The target is a transcriptional regulator, or possibly one domain of it. Its site is a stretch of β-strands flanked by a helix and loops.

Target sequence: MTIHTYTDLPLVDRAAFELACARHGFAPMQFDIRGEADPNDPEHGDMLIVRRGAWAQAYRIDARGQWLRQFEVDLNGRFFRQAPHA

Starting antibody Fv: VH: QVQLQQSGPRLVRPSQTLSLTCAISGDSSSNSFYFVSWIRQSPSRGLEWLGRTLAARNPFNDYAVSVKSRITVNPDTSRNQFTLQLNSVTPEDTALYYCARFPIKIHGSDDPYSAYWGQGTLVTVSS VL: QSALTQPASVSGSPGQSITISCTGTSSDIGGGNLVNWYQQHPDKAPKVLLYEDSKRPSGVSSRFSGSKSGNTASLTISGLQAEDQADYHCSSYSDEDLIVFGGGTKLTVL

Here is the predicted structure of the unmutated complex.
């Protein structure tokens, strides 16, 4: 299954991503999400590159939704730094 | 082991397009993602970041505000080459131009941080 | 011209410790923005000395350390050696310009 952009993600994943953003004070539209083949399993594995401004992190997609838990760890740890308001 | 080889003209006339190519070879760490960045250096302004592209199947670009209207970075992943184009140059664009490769972090990975730089290309913009 | 301010030069004797400062704004450093440090010997490309404020790439000596407080990041070089004589640059992931550099610092080892 090929994932290129955010809208290719399953609806449940998109909902969980948006909820995680809301819990941590981020707007989902601040992020750019791109799919890539997993370099360790290019035929069957997928990776996501999630970017907000200059900050980019890669996550391995699995059937258990672990990428969303890892993403929320990064939000909580301020890897994606809160948007400067401005 | 990883080498970034730069090529392109060293003299460009005002109002023309500066075009430089960065070719990457020797990459035994093909199991990672990276940015290719263009950075220039001049005595009057020091180091300036110009832009970067994601070297991946689905690339994206980020550009410095100061050059955003004039710059394009074009990936050619099939040839592992990355081209900088800077339009409408003036003598203020005279500088030593570098390409550089910076890794993207994979969550939970302990891969060593490895960055690589090209040899530099001195470009003079003059009539 | 440079978004980040560094001293133009610093000097020290072999065996001593020196610190190079890198000061920006709350949009450049003070908002928790990540800072990198680069070492550049004459006629060579820069190389990453520290990334993400204080992390060392493989092969970089533990004599190099980084810290950040408020709007200022600092590079400390302990146990100065002759080969440490070089230019040192800081950069940050700025909110406004994505990546910005300091003006550079020339370190002389006397």
């Amino acid at each position: 299954m090929t994932i290129h952009t955010y809208t290719d993600l399953p609806l449940v994943d998109r909902a969980a991503f948006e909820l995680a953003c809301a819990r941590h004070g981020f707007a989902p539209m601040q992020f750019d999400i791109r799919g890539e083949a997993d370099p360790n399993d290019p035929e069957h594995g997928d990776m996501l590159i999630v970017r907000r401004g200059a900050w980019a992190q890669a996550y391995r997609i699995d059937a258990r939704g672990q990428w969303l838990r890892q993403f929320e760890v990064d939000l909580n740890g301020r890897f994606f730094r809160q948007a400067p308001h401005a | 082991q990883v080498q970034l080889q730069q090529s392109g003209p060293r003299l460009v006339r005002p109002s023309q397009t500066l075009s430089l190519t960065c070719a990457i070879s020797g990459d035994s760490s093909s199991n990672s993602f990276y940015f290719v960045s263009w950075i220039r250096q001049s005595p009057s302004r020091g180091l300036e970041w110009l832009g970067r592209t994601l070297a991946a199947r689905n690339p994206f670009n980020d550009y410095a505000v100061s050059v955003k209207s004039r710059i394009t970075v074009n990936p050619d992943t099939s040839r592992n080459q990355f081209t900088l184009q800077l339009n409408s140059v003036t003598p203020e664009d005279t500088a030593l131009y570098y390409c550089a490769r910076f890794p993207i972090k994979i969550h939970g990975s302990d891969d060593p941080y490895s960055a690589y730089w090209g040899q530099g290309t001195l470009v003079t913009v003059s009539s | 011209q440079s978004a980040l301010t560094q001293p133009a030069s610093v000097s020290g004797s072999p065996g001593q410790s020196i610190t190079i400062s890198c000061t920006g704004t709350s949009s450049d450093i003070g908002g928790g923005n990540l800072v990198n440090w680069y070492q550049q010997h004459p006629d060579k490309a820069p190389k990453v000395l520290l990334y993400e404020d204080s992390k060392r790439p493989s092969g970089v000596s533990s004599r190099f350390s980084g810290s950040k407080s408020g709007n200022t990041a600092s590079l400390t070089i302990s146990g100065l050696q002759a080969e440490d004589q070089a230019d040192y640059h800081c950069s940050s992931y700025s909110d406004e310009d994505l990546i910005v550099f300091g003006g550079g610092t020339k370190l002389t080892v006397l």

All structures and outcomes here are computed predictions, with no experiment behind them. Binder residues carry H: or L: for the heavy or light chain and are numbered sequentially along each; unprefixed residues are the target's.

At the start, CDR-H1 covers Pro39, Met47 and Ile49, while CDR-H2 lies along Arg34 to Glu36. CDR-H3 pairs its backbone with Ala58 and reaches the helix, and the light chain meets Ala54 and Arg81. Each step modifies the template, meaning the best design so far.

The first step, H:F35I/H:F60R/L:G31E, is predicted to bind more loosely than the start. H:Ile35 loses the phenylalanine's contact with Ala56, and L:Glu31 loses the glycine's backbone hydrogen bond to Arg81. H:Phe60 lies against Arg34 and Arg51, whereas arginine gains a salt bridge to Asp32 but brings positive charge beside Arg51. Lost packing and repulsion may both contribute.

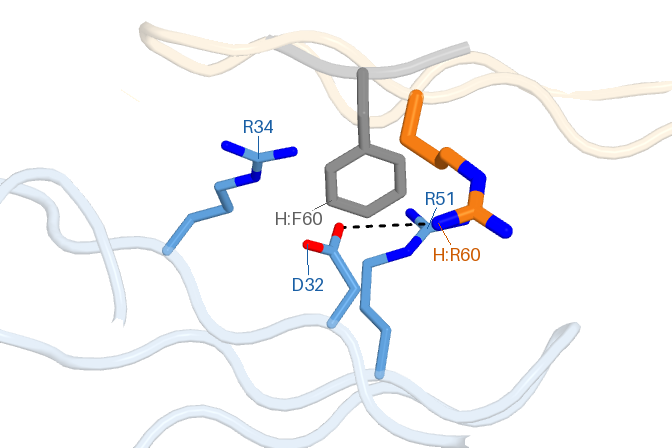
H:F60R, with the old side chain gray, the new one orange, and target Asp32, Arg34 and Arg51 blue. Here and below, any dashes link polar atoms that lie close in one sampled model; some don't hold up in repeat predictions, and the text doesn't count them.

H:I104D/L:G31L/L:L98I renders the binder less potent in the prediction. No reliable pose emerges, so contacts cannot explain the result. In the template, H:Ile104 rests on Ala56, L:Gly31 bonds to Arg81, and L:Leu98 covers Gly53 and Ala54.

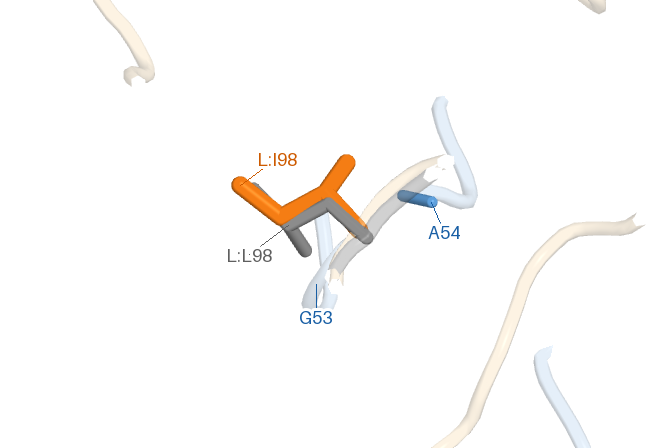
L:L98I near Gly53 and Ala54, with the variant laid onto the template's pose.

L:L34P/L:E96D is expected to raise affinity, and becomes the template. In CDR-L1, L:Leu34 only grazes Trp55, whereas proline settles against it. L:Asn33 joins in on Trp55 and the L:Gly32 backbone bonds to Arg81, although some heavy-chain packing is lost. Position L:96 makes no stable contact either way, so proline shaping the loop is a plausible but unproven cause.

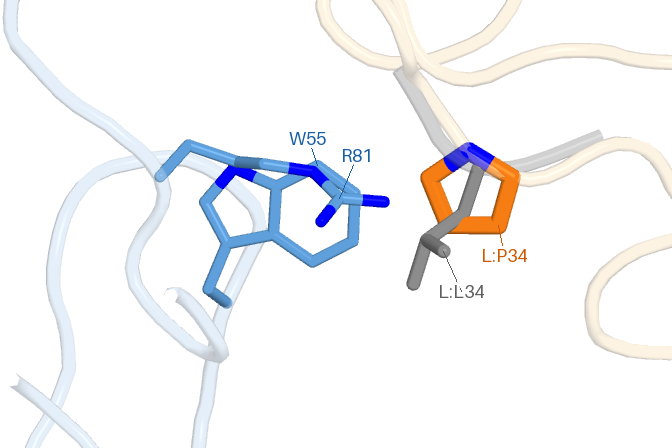
L:L34P beside Trp55 and Arg81.

For H:R57G/L:Y93R, predicted binding is indistinguishable from the template's, and neither substitution is kept. Glycine gives up the arginine's packing on Glu36 but retains the backbone hydrogen bond, which needs no side chain. In CDR-L3, L:Arg93 touches Trp55 as tyrosine does, and adds Ala54.

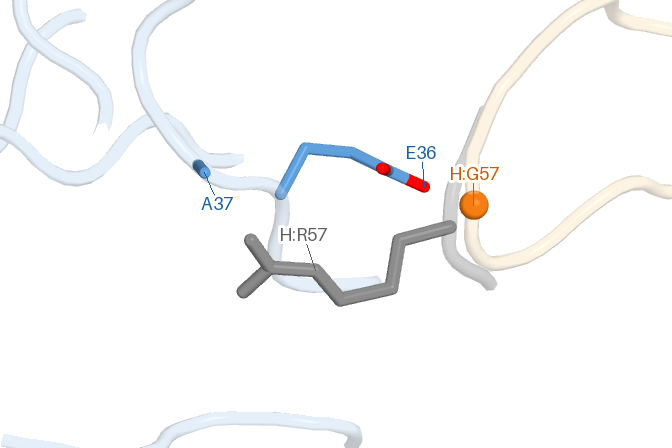
H:R57G beside Glu36 and Ala37.

H:I106F/L:N33Y/L:P34L makes the modelled binder less potent. H:Phe106 keeps Met47 and adds Ala58, L:Tyr33 keeps Trp55 and adds Arg81, and L:Leu34 still meets Trp55. These contacts do not explain the decline: touching more of the target need not mean fitting it better.

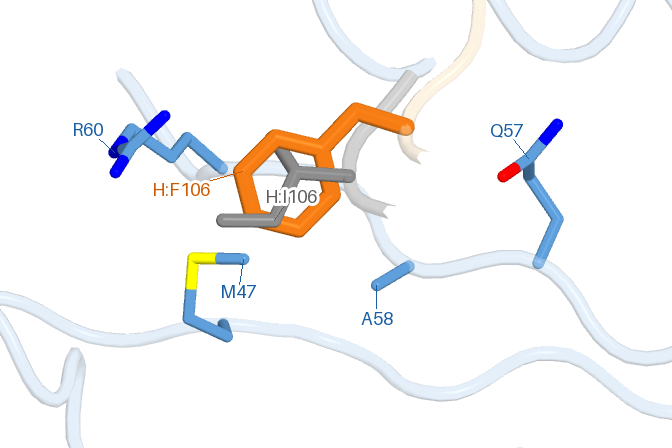
H:I106F among Met47, Gln57, Ala58 and Arg60.

L:N33D/L:P34W/L:D95W is expected to leave affinity intact, and the template stays. L:Asp33 adds a salt bridge to Arg81, position L:34 trades Trp55 for Phe79, and L:Trp95 reaches Trp55, Ala83 and Pro84 where aspartate has no steady partner. Gains and costs may cancel.

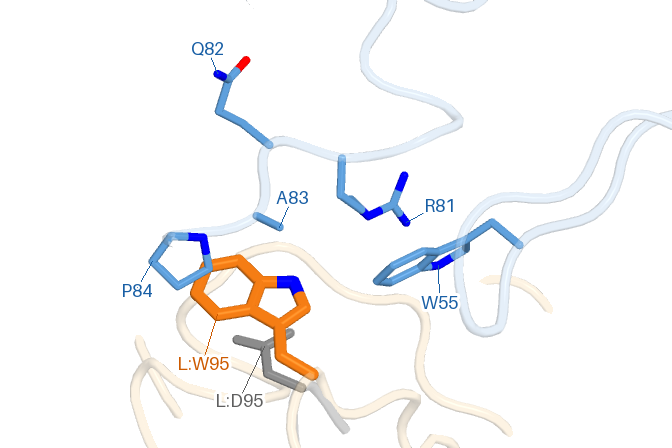
L:D95W with Trp55 and the stretch from Arg81 to Pro84.

H:F33L/H:H107Y/L:P34Y is predicted to bind more tightly, and is carried forward. In CDR-H3, tyrosine exchanges histidine's hydrogen bond to Asp74 for packing on that residue and leaves Val73. It still lies against Gln57, Tyr59 and Gln70, and adds a backbone bond to Gln57. L:Tyr34 moves from Trp55 to Phe79, while H:Leu33 loses Glu36 and Ile49. The new rings may outweigh that loss, though neither is tested alone.

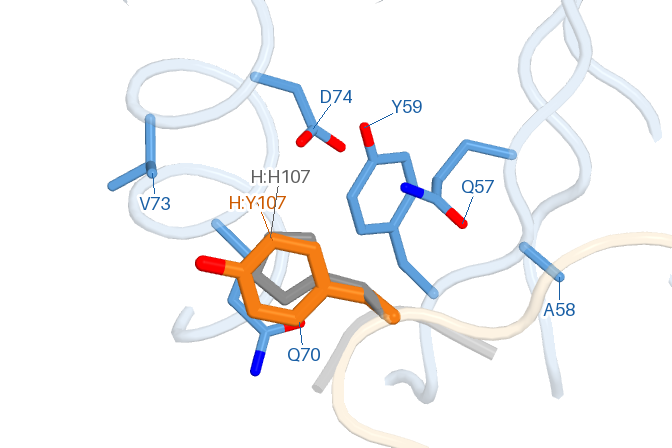
H:H107Y among Gln57, Tyr59, Gln70, Val73 and Asp74.

H:I106V/H:Y107R/L:Y93N lowers the binder's computed potency. H:Arg107 keeps the tyrosine's packing partners and forms a salt bridge with Asp74, but loses the backbone bond to Gln57. H:Val106 and L:Asn93 retain their predecessors' contacts. A flexible, charged chain may fill this surface less well than a ring, even with an acid to pair with.

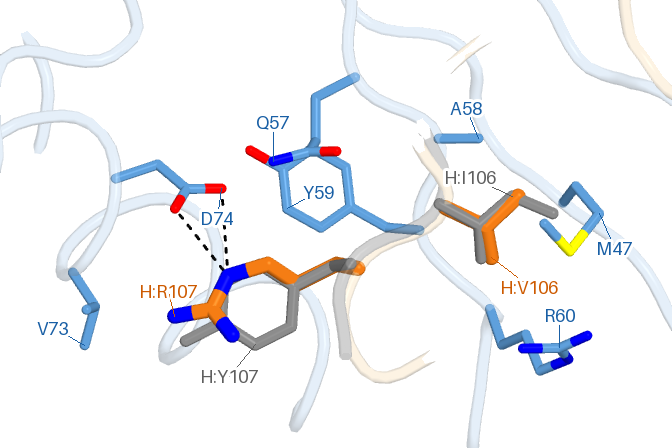
H:Y107R/H:I106V with Met47, Gln57, Tyr59 and Asp74.

H:L33F/L:Y93D is expected to increase affinity, and becomes the template. The restored H:Phe33 extends beyond Pro39 and Met47 to Glu36, Ile49 and Ala58, suggesting that this largely hydrophobic patch suits a broad ring. L:Asp93 keeps the tyrosine's contacts with Ala54 and Trp55, and L:Tyr34 shifts from Phe79 to Trp55. The credit cannot be divided between the substitutions.

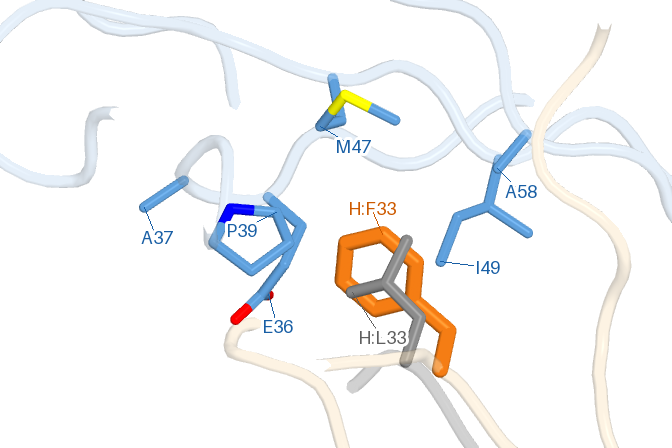
H:L33F against Glu36, Pro39, Met47, Ile49 and Ala58.

With L:Y34L/L:S94A, predicted binding is looser than the template's. L:Tyr34 lies against Trp55 and Arg81 and hydrogen-bonds to the latter; leucine, lacking both ring and hydroxyl, only brushes Arg81. L:Ala94 loses the serine's backbone pairing with Ala54, and the salt bridge from L:Asp95 to the target's Arg52 disappears. Either loop could account for the decline.

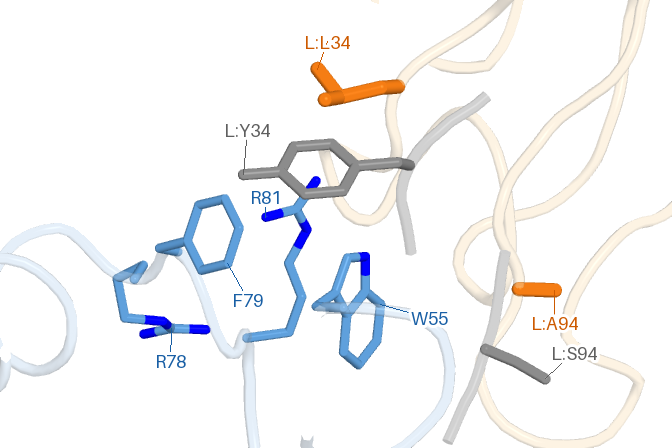
L:Y34L/L:S94A near Trp55, Arg78, Phe79 and Arg81.

H:I106V/H:Y107H/L:Y34L renders the modelled binder less potent. Valine still meets Met47, and histidine recovers its bond to Asp74. L:Leu34 again gives up the tyrosine's hold on Trp55 and Arg81, and new polar contacts from L:Asp93 to those residues apparently do not offset the combined changes.

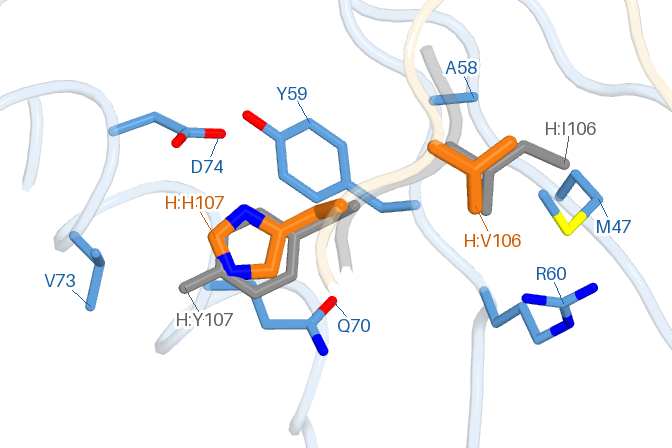
H:Y107H/H:I106V with Met47, Tyr59, Gln70 and Asp74.

H:F33L/H:Y107H is expected to lower affinity. H:Leu33 keeps Pro39 and Ile49 but loses Glu36, Met47 and Ala58, while H:His107 makes its familiar contacts with the strand and helix. Thinner coverage of the Met47 patch is a reasonable explanation.

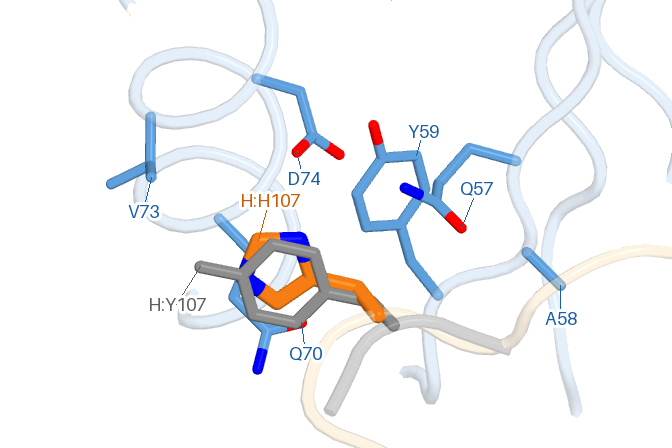
H:Y107H among Gln57, Tyr59, Gln70, Val73 and Asp74.

H:F60L/H:Y107H is predicted to bind about as well as the template, which is retained. Leucine lies against Arg34 and Arg51 just as phenylalanine does, and histidine again bonds to Asp74. Unless H:Leu60 compensates for it, histidine costs little, which points to the accompanying substitutions in the previous two steps.

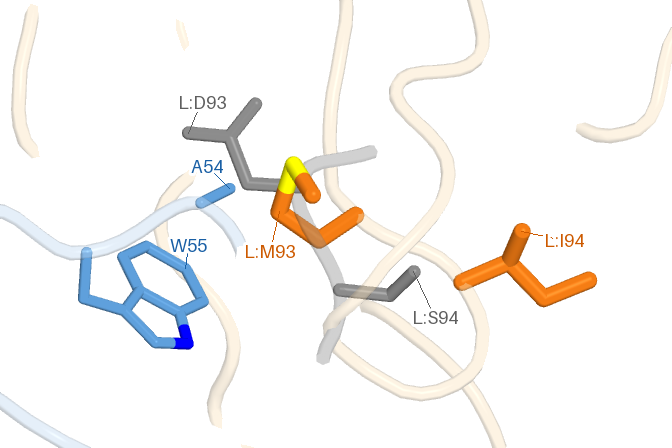
L:D93M/L:S94I beside Ala54 and Trp55.

Set against that same template, L:D93M/L:S94I is predicted to bind more loosely. Methionine preserves the aspartate's packing on Ala54 and Trp55, but L:Ile94 loses the backbone pairing with Ala54. L:Asp96 takes over that pairing, along with L:Asp95's salt bridge to the target's Arg52. CDR-L3 appears to slip into a less favorable register.

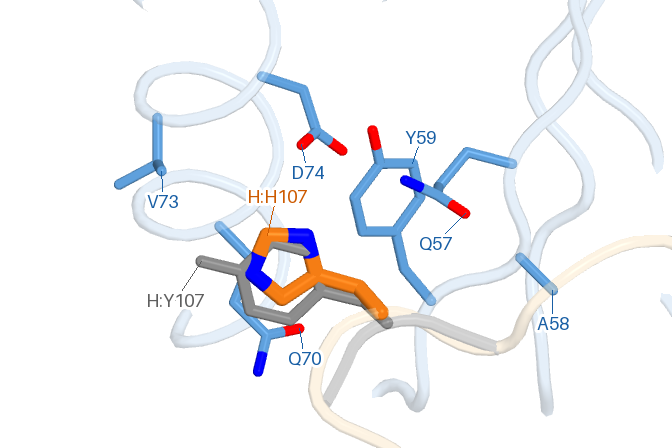
H:Y107H beside Gln57, Ala58, Tyr59 and Asp74.

H:K105R/L:Y34F is expected to leave affinity unchanged, and is not kept. H:Arg105 loses the lysine's packing on Gln57 but preserves backbone pairing with Ala58. L:Phe34 rests on Trp55 and Phe79, while L:Asn33 supplies a hydrogen bond to Arg81 in the tyrosine's place. The ring at L:34 seems to matter more than its hydroxyl.

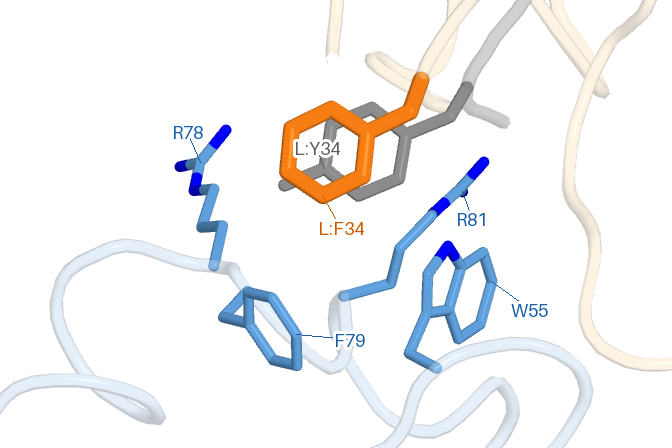
L:Y34F near Trp55, Arg78, Phe79 and Arg81.

For H:R52K/H:Y107N, predicted binding is far looser. In CDR-H2, H:Arg52 hydrogen-bonds to the backbone of Gly53 and Ala54; lysine, without the branched guanidinium group, hardly reaches Ala54. H:Asn107 bonds to Asp74 and keeps most of the tyrosine's partners, but offers them less surface. Both changes may contribute.

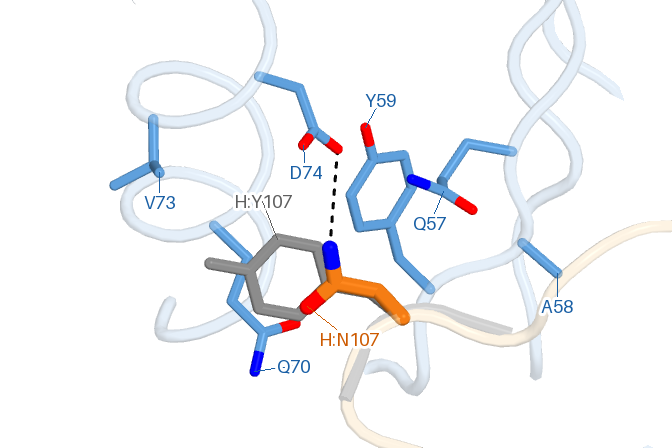
H:Y107N among Gln57, Tyr59, Gln70 and Asp74.

H:Y107G/L:D93Y renders the binder far less potent in the prediction. Glycine keeps the backbone pairing with Ala58 but loses all packing on Gln57, Tyr59, Gln70 and Asp74, and CDR-H2 loses bonds to Gly53 and His4. L:Tyr93 keeps the aspartate's partners, so the missing side chain at H:107 is the likelier cause.

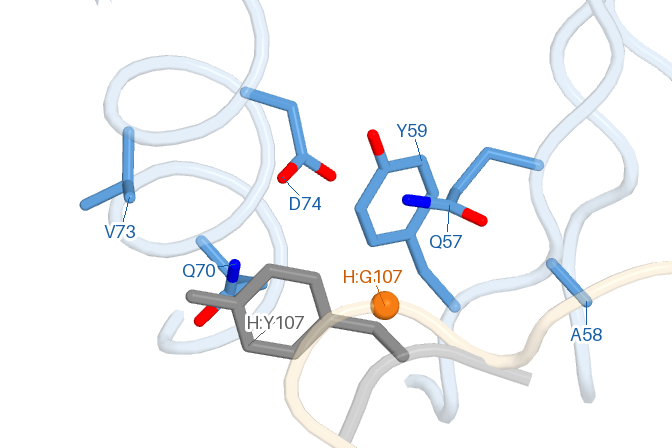
H:Y107G with Gln57, Ala58, Tyr59, Gln70 and Asp74.

The best design overall is the template from the ninth step. It differs from the start by H:H107Y/L:L34Y/L:Y93D/L:E96D and is predicted to bind far better, with a confidently modelled interface.

Final sequence: VH: QVQLQQSGPRLVRPSQTLSLTCAISGDSSSNSFYFVSWIRQSPSRGLEWLGRTLAARNPFNDYAVSVKSRITVNPDTSRNQFTLQLNSVTPEDTALYYCARFPIKIYGSDDPYSAYWGQGTLVTVSS VL: QSALTQPASVSGSPGQSITISCTGTSSDIGGGNYVNWYQQHPDKAPKVLLYEDSKRPSGVSSRFSGSKSGNTASLTISGLQAEDQADYHCSSDSDDDLIVFGGGTKLTVL

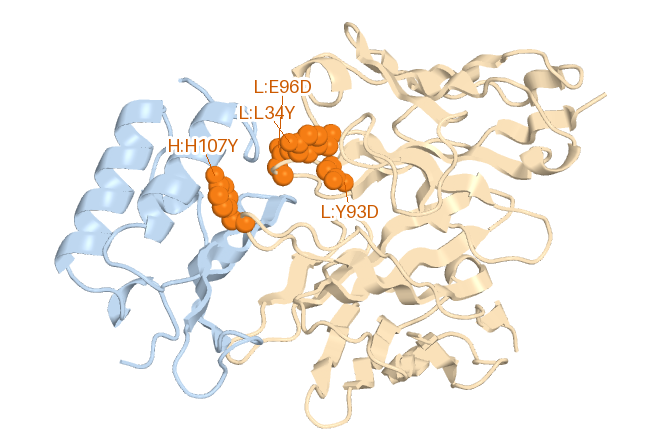
The final complex, with the target pale blue, the binder pale orange, and side chains that differ from the start as orange spheres.

Against this target, the predictions favor backbone pairing supported by rings. H:105 and H:107 pair with Ala58, and L:Ser94 with Ala54. Around them, the preferred side chains are phenylalanine at H:33 over Met47 and Ile49, tyrosine or perhaps histidine at H:107 between strand and helix, and tyrosine or phenylalanine at L:34 against Trp55. The predictions also favor keeping H:Arg52 on the target backbone, a hydrophobic residue at H:60, and aspartate at L:93.

They disfavor glycine, asparagine or arginine at H:107, lysine at H:52, arginine at H:60, leucine at L:34, and alanine or isoleucine at L:94. An added salt bridge is no assurance of improvement. Because every step combines substitutions, each of these preferences remains an inference.